# Editing a nanobody against a Pseudomonas DUF7683 protein

An arginine on a helix was the most distinctive residue of the site on the target, a DUF7683 domain-containing protein from Pseudomonas. Hydrophobic and acidic side chains lay nearby. All structures and binding outcomes were predictions, with no measured affinities behind them.

Target sequence: MTVFRAGKAPLKFEIHGAPTNSDDAVFETKLPTLTTEMLMPIMDWQSEADAVHSYLLTQEQASAIERLTAIPLPKDLELYISCHC

Starting nanobody: QVQLQESGGGLVQPGGSLRLSCAASGLTSSIILMSWYRQAPGKERELVATTLFTVNYPQYADSVKGRFTISRDNAKNTVSLQMNSLKPEDTAVYYCNLFILRDGGLAEYWGQGTQVTVSS

Folding the sequences together gives this model.
């Protein structure tokens, strides 16, 4: 008997950008190539449970993500990363 | 104190190959991301290649895909760039760049640069 196991769906990540002192996002992008495993050292997460929260990116973290994805990230916004799955 | 030293640059004919190396010393923390940049005279510095140190995920500028290969040696804390099929437009100073996790979060370090010249 073959047991079919649905693999746990990998988390999907996105970035929202908003001007300083605003909750209104003016920039959004999905990060389809990034996995929790790749983000964990960049974000200094201690476990996969940390990945389900929203985080304000430092400029260094945003730069690392930009390099890995080739997705340009605006320098003049506060950038937040979160999962959307 | 973290220091990065590039080596392996030089003069080469078009179609030739060079291998750049970047040795990191004074590490007390984990390397997270390693990159090679280059800057030609009169141009802005550009990303050439990058990868995570713990997960092999190399990314390349379109202009070098298929010709350049970034690699790492975790035991020796070294990063290399193999450059094949070199063209005159690859002439630049090449810089090693590392993100290292420190107590205050990610910190960025640059090497001094090594010259690569591709000319007949």
């Amino acid at each position: 008997m073959t047991v079919f196991r649905a693999g746990k769906a990998p988390l999907k990540f996105e970035i929202h950008g908003a001007p300083t002192n605003s909750d209104d996002a003016v920039f959004e992008t999905k990060l389809p190539t990034l996995t929790t495993e790749m983000l964990m050292p960049i974000m200094d997460w201690q476990s996969e449970a940390d990945a389900v929260h929203s985080y304000l990116l430092t400029q260094e973290q945003a730069s690392a993500i930009e390099r890995l994805t080739a997705i340009p990230l605006p320098k003049d916004l506060e950038l937040y990363i979160s999962c959307h799955c | 104190q973290v220091q990065l030293q590039e080596s392996g640059g030089g003069l080469v004919q078009p179609g030739g190959s060079l291998r750049l190396s970047c040795a990191a010393s004074g590490l007390t923390s984990s390397i997270i991301l390693m990159s090679w940049y280059r800057q030609a005279p009169g141009k802005e510095r550009e990303l050439v290649a990058t990868t995570l140190f713990t997960v092999n995920y190399p990314q390349y500028a379109d202009s070098v895909k298929g010709r350049f290969t970034i690699s790492r040696d975790n035991a020796k804390n070294t990063v290399s760039l193999q450059m094949n099929s070199l063209k005159p437009e690859d002439t630049a100073v090449y810089y090693c760049n590392l993100f290292i996790l420190r107590d205050g979060g990610l910190a960025e370090y640059w090497g001094q640069g090594t010259q690569v010249t591709v000319s007949s």

Numbering was sequential along each chain, not by an antibody scheme. Target Arg67 hydrogen-bonded to binder Ser35, Tyr37 and Asn97 and formed a salt bridge with binder Glu108. Each trial edited the parent, the best design so far, and was compared with it.

## p.Leu33Ser + p.Phe99His

The p.Leu33Ser + p.Phe99His variant showed much poorer predicted binding. In the parent, CDR1 Leu33 and CDR3 Phe99 both lay against target Ala64 and Arg67. The variant could not be placed reliably on the target, possibly because polar side chains replaced this hydrophobic cover.

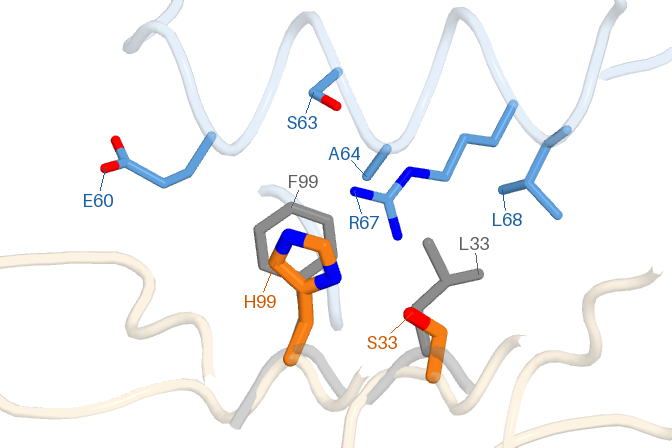
The p.Leu33Ser + p.Phe99His variant is overlaid on the parent's pose near target Ala64 and Arg67, with old side chains gray, new ones orange and target residues blue. Here and below, any dashes link polar atoms that lie close in one sampled model; some don't hold up in repeat predictions, and the text doesn't count them.

## p.Tyr57Phe + p.Leu101Phe

The pair p.Tyr57Phe + p.Leu101Phe left predicted binding about unchanged, and the parent stayed. In CDR2, Phe57 lost the tyrosine's hydrogen bond to target Thr33, kept target Met38 and reached Leu68, perhaps an even exchange. CDR3 Phe101 rested against target Asp44, as leucine had.

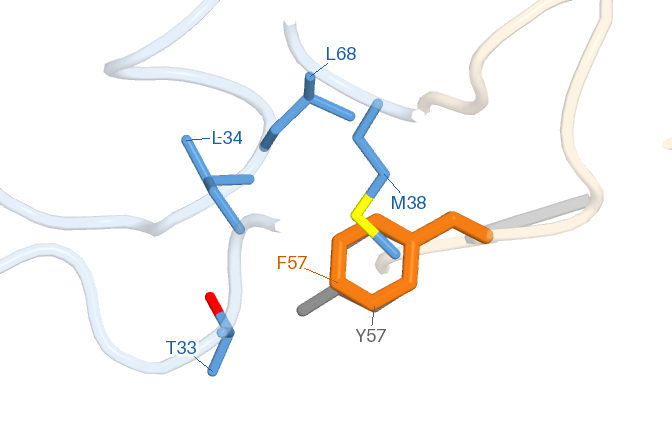
The p.Tyr57Phe edit is shown with target Thr33, Met38 and Leu68.

## p.Thr50Tyr

The binder was changed by p.Thr50Tyr, and a large impairment of predicted binding followed. CDR2 Thr50 had touched target Arg67, whereas the variant had no dependable binding geometry. The ring was probably too bulky for the arginine's crowded surroundings.

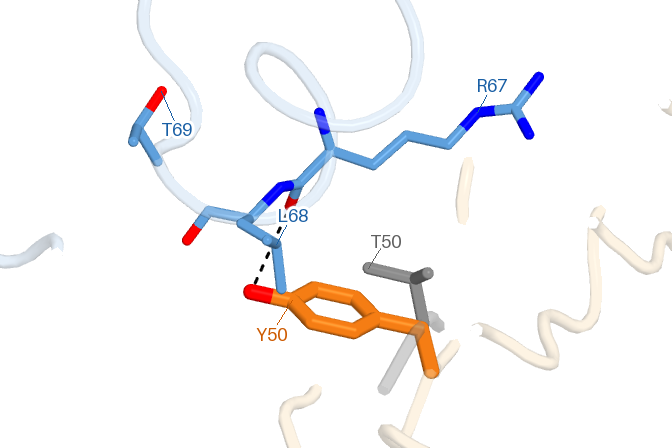
The p.Thr50Tyr edit is shown with target Arg67 and Leu68.

## p.Val55Arg + p.Tyr57Trp

In the model, p.Val55Arg + p.Tyr57Trp greatly destabilized the complex. CDR2 Arg55 replaced valine's packing against target Glu37 with a salt bridge, and Trp57 traded the hydrogen bond to target Thr33 for contact with Leu68. Binder Leu52 lost target Ile42, suggesting that the larger side chains displaced the loop.

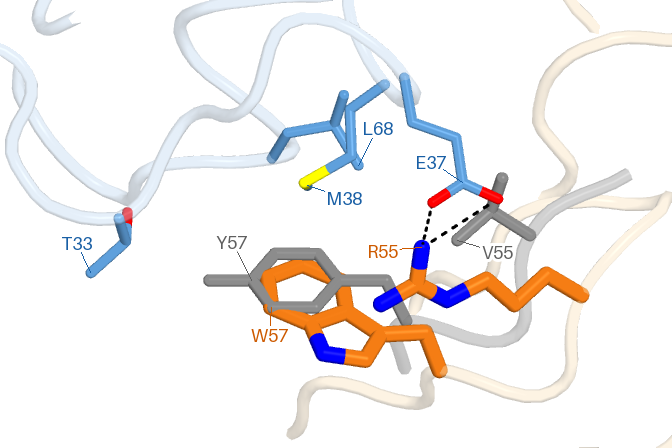
The p.Val55Arg + p.Tyr57Trp edits are shown with target Thr33, Glu37, Met38 and Leu68.

## p.Val55Met + p.Leu106His

Against the parent, p.Val55Met + p.Leu106His was predicted to bind worse. Met55 added target Met38 to its Glu37 contact. CDR3 His106 kept target Gln61, left Glu60 and hydrogen-bonded to the Ile42 backbone. Binder Thr54 gained target Pro41, but binder Leu52 and Phe99 lost Ile42 and Arg67, respectively, which may have outweighed the gains.

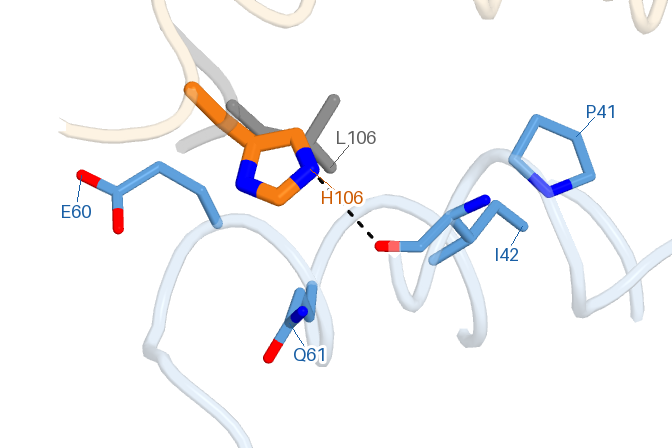
The p.Leu106His edit is shown with target Ile42, Glu60 and Gln61.

## p.Leu106Asn

The p.Leu106Asn variant showed far poorer modelled binding. Leucine had lain against target Glu60 and Gln61, but the polar asparagine found no lasting partner. Binder Ile32 also lost target Ile42, and binder Ser35 lost its hydrogen bond to Arg67, so the leucine probably steadied the wider interface.

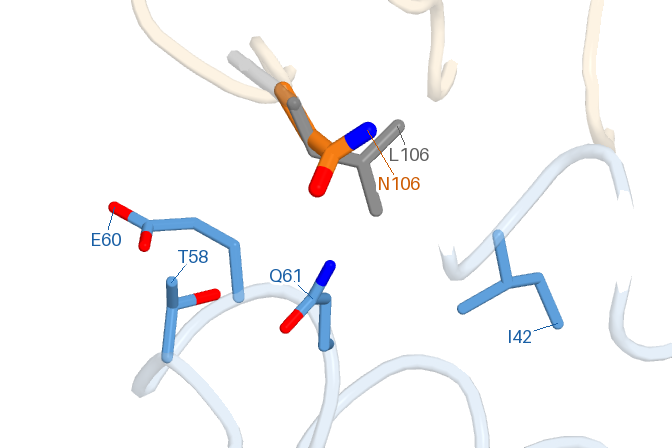
The p.Leu106Asn edit is shown with target Glu60 and Gln61.

## p.Phe99Gly

The edit p.Phe99Gly weakened predicted binding. Glycine retained none of the ring's contacts with target Glu60, Ala64 and Arg67. Binder Tyr37 also disengaged from Arg67, and binder Leu106 from target Gln61, suggesting that a side chain here supported its neighbours.

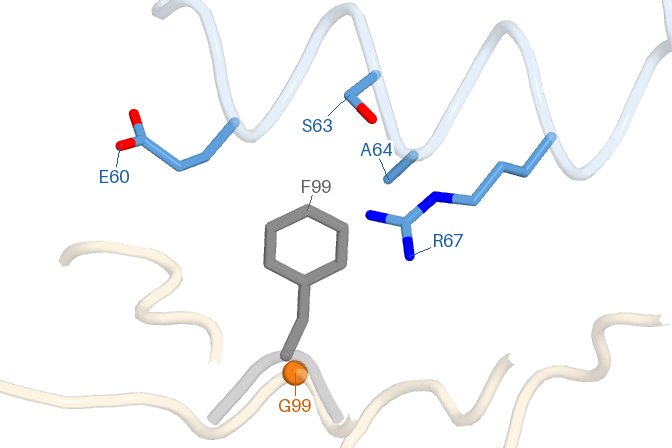
The p.Phe99Gly edit is shown with target Glu60, Ala64 and Arg67.

## p.Phe99Trp

With p.Phe99Trp, predicted binding was severely impaired. Tryptophan kept target Glu60 and Arg67 but touched Ser63 instead of Ala64. The larger ring may have fitted poorly against the helix, although this modest shift did not explain the size of the loss.

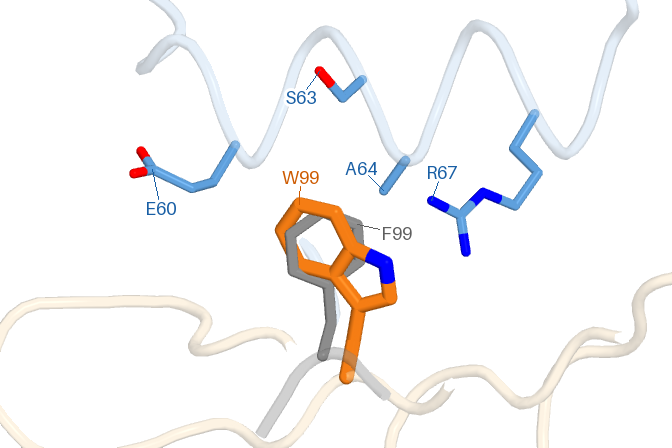
The p.Phe99Trp edit is shown with target Glu60, Ser63, Ala64 and Arg67.

## p.Val55Lys

The outcome of p.Val55Lys was a less stable modelled complex. Lysine kept the contact with target Glu37 and added a salt bridge, yet binder Leu52 lost target Ile42. That loss accompanied every long side chain tried at position 55, suggesting that compact valine better preserved CDR2 packing.

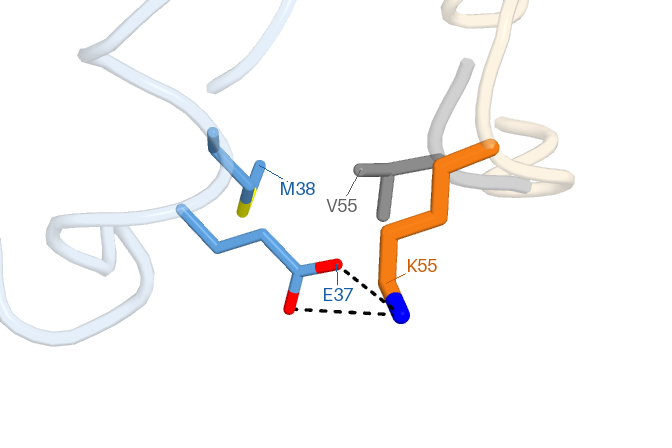
The p.Val55Lys edit is shown with target Glu37 and Met38.

## p.Thr50Asp + p.Gln59Glu

Compared with the parent, p.Thr50Asp + p.Gln59Glu was judged far worse in predicted binding. These CDR2 positions had contacted target Arg67 and Leu68, respectively, and the variant's placement was uncertain. Burying carboxylates beside the leucine may have cost more than attraction to the arginine returned.

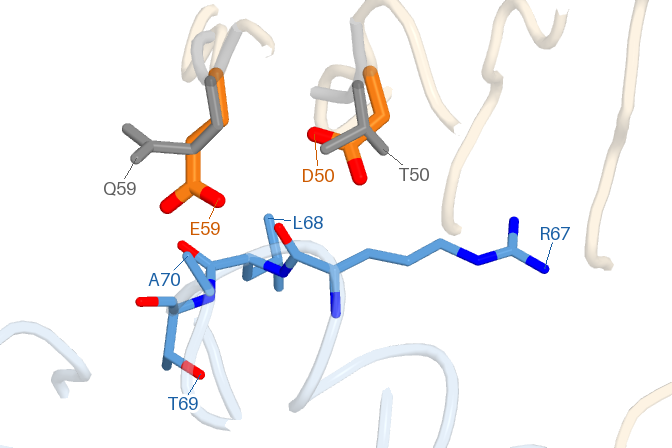
The p.Thr50Asp + p.Gln59Glu variant is overlaid on the parent's pose near target Arg67 and Leu68.

## p.Ile32Val

The p.Ile32Val variant showed better predicted binding and became the parent. CDR1 Val32, shorter by one carbon, touched target Pro41 and Ile42 just as isoleucine had. It may have fitted this hydrophobic patch more easily, but the contacts did not explain the gain.

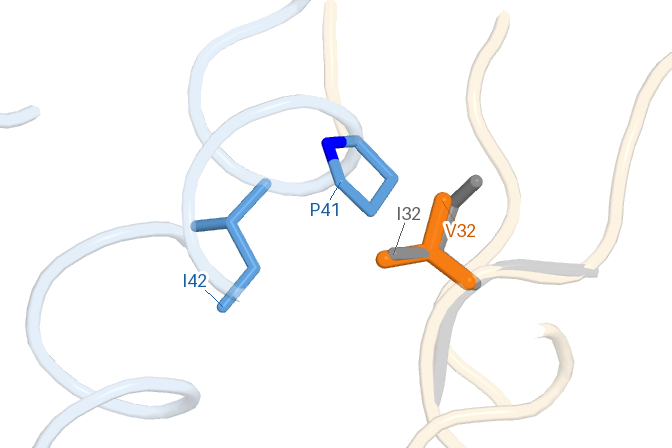
The p.Ile32Val edit is shown with target Pro41 and Ile42.

## p.Leu52Tyr + p.Asn97Lys

Together, p.Leu52Tyr + p.Asn97Lys sharply weakened predicted binding. Leu52 had nestled among target Met38, Ile42 and Leu68, while CDR3 Asn97 had hydrogen-bonded to target Arg67. No credible arrangement emerged for the variant. Crowding by tyrosine or repulsion between lysine and the arginine could have been responsible.

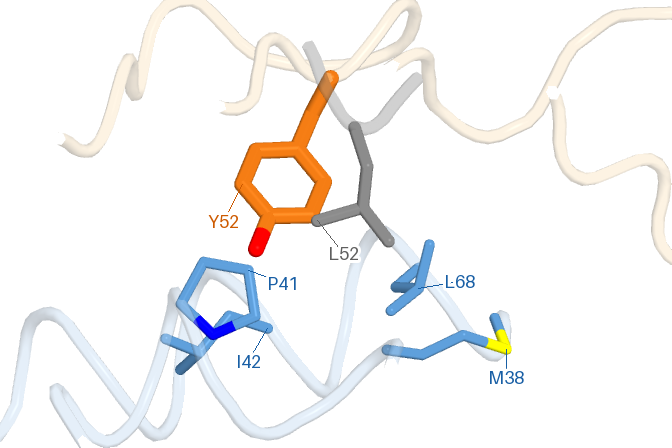
The p.Leu52Tyr edit is shown with target Met38, Ile42 and Leu68.

## p.Leu33Val + p.Leu101Arg

Changing the binder by p.Leu33Val + p.Leu101Arg enhanced predicted binding, and both edits were carried forward. Val33 lost target Arg67 and only grazed Ala64 and Leu68. Arg101 kept leucine's contact with target Asp44, adding a salt bridge to it and hydrogen bonds to the target backbone at Pro41 and Ile42. Binder Phe99 also reached target Ser63. Arginine plausibly suited the carboxylate and backbone carbonyls, but neither edit was tested alone.

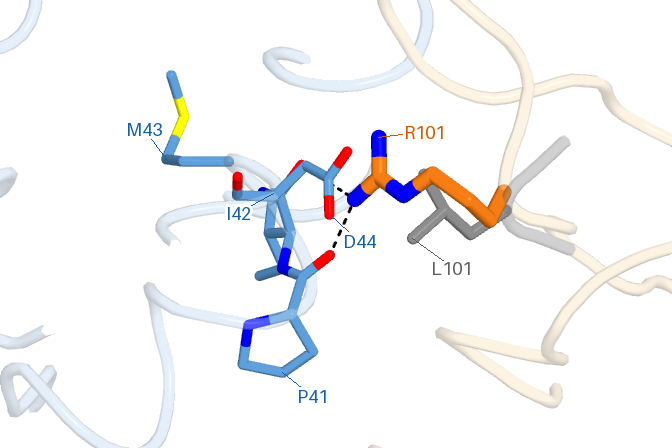
The p.Leu101Arg edit is shown with target Pro41, Ile42 and Asp44.

## p.Tyr57Phe + p.Phe99Leu

The pair p.Tyr57Phe + p.Phe99Leu stabilized the modelled complex and gave the new parent. Phe57 lost the hydrogen bond to target Thr33 but retained Met38 and Leu68. Leu99 kept target Glu60, Ala64 and Arg67 while releasing Ser63. Leucine may have fitted the helix more comfortably, although the edits' contributions could not be separated.

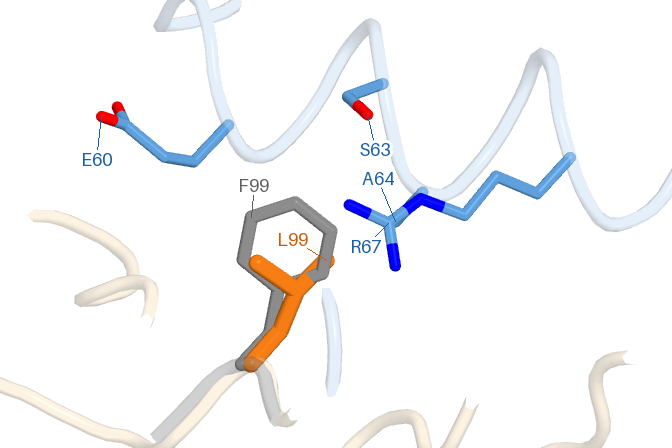
The p.Phe99Leu edit is shown with target Glu60, Ser63, Ala64 and Arg67.

## p.Leu99Trp + p.Glu108Tyr

Set against the parent, p.Leu99Trp + p.Glu108Tyr was predicted to bind far worse, and its position on the target was unresolved. The edits restored tryptophan, already unfavorable alone at position 99, and removed the CDR3 carboxylate that had paired with target Arg67. Either could have contributed.

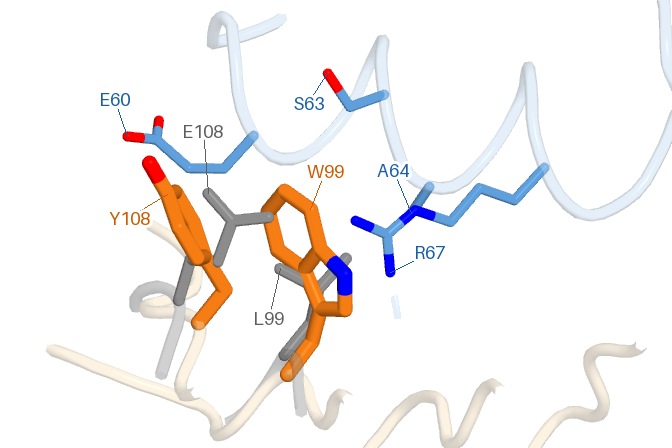
The p.Leu99Trp + p.Glu108Tyr edits are shown with target Glu60, Ala64 and Arg67.

## p.Leu99Arg + p.Arg101Tyr

The p.Leu99Arg + p.Arg101Tyr variant showed much poorer predicted binding, with no trustworthy bound model. Arg99 would have brought positive charge beside target Arg67, where leucine had packed, and Tyr101 could not have preserved the salt bridge to target Asp44. Both charge changes probably suited the site poorly.

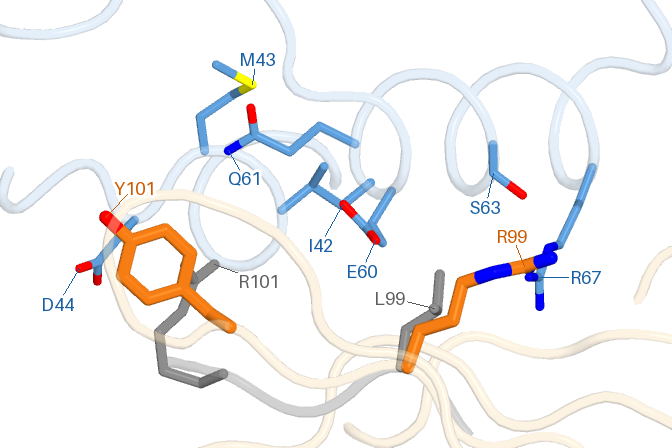
The p.Leu99Arg + p.Arg101Tyr variant is overlaid on the parent's pose near target Asp44, Glu60 and Arg67.

## The final design and the target's preferences

The best design carried p.Ile32Val + p.Leu33Val + p.Tyr57Phe + p.Phe99Leu + p.Leu101Arg. Its interface was modelled with confidence, and it was predicted to bind far better than the starting nanobody.

Final sequence: QVQLQESGGGLVQPGGSLRLSCAASGLTSSIVVMSWYRQAPGKERELVATTLFTVNFPQYADSVKGRFTISRDNAKNTVSLQMNSLKPEDTAVYYCNLLIRRDGGLAEYWGQGTQVTVSS

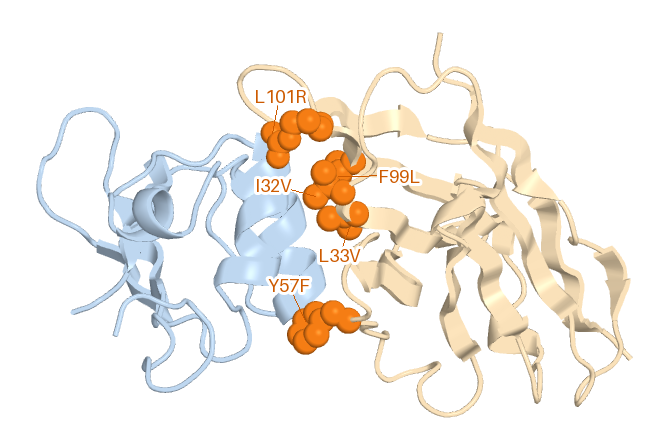
The final complex is shown with the target pale blue, the binder pale orange and side chains differing from the start as orange spheres.

The predictions favored surrounding target Arg67 with hydrogen bonds from binder Ser35, Tyr37 and Asn97, a salt bridge from Glu108, and packing from Leu47 and small Thr50. They favored hydrophobic binder side chains of moderate size elsewhere: Val32 against target Pro41 and Ile42; Leu52, Val55 and Phe57 around target Met38; and Leu99 and Leu106 along the helix bearing target Glu60. Binder Arg101 complemented target Asp44 and the adjacent backbone.

They disfavored added bulk at binder positions 50 and 99, glycine at 99, long side chains at 55 and polar ones at 106. Variants with new charges near target Arg67 also fared poorly, although those edits were only tried in pairs.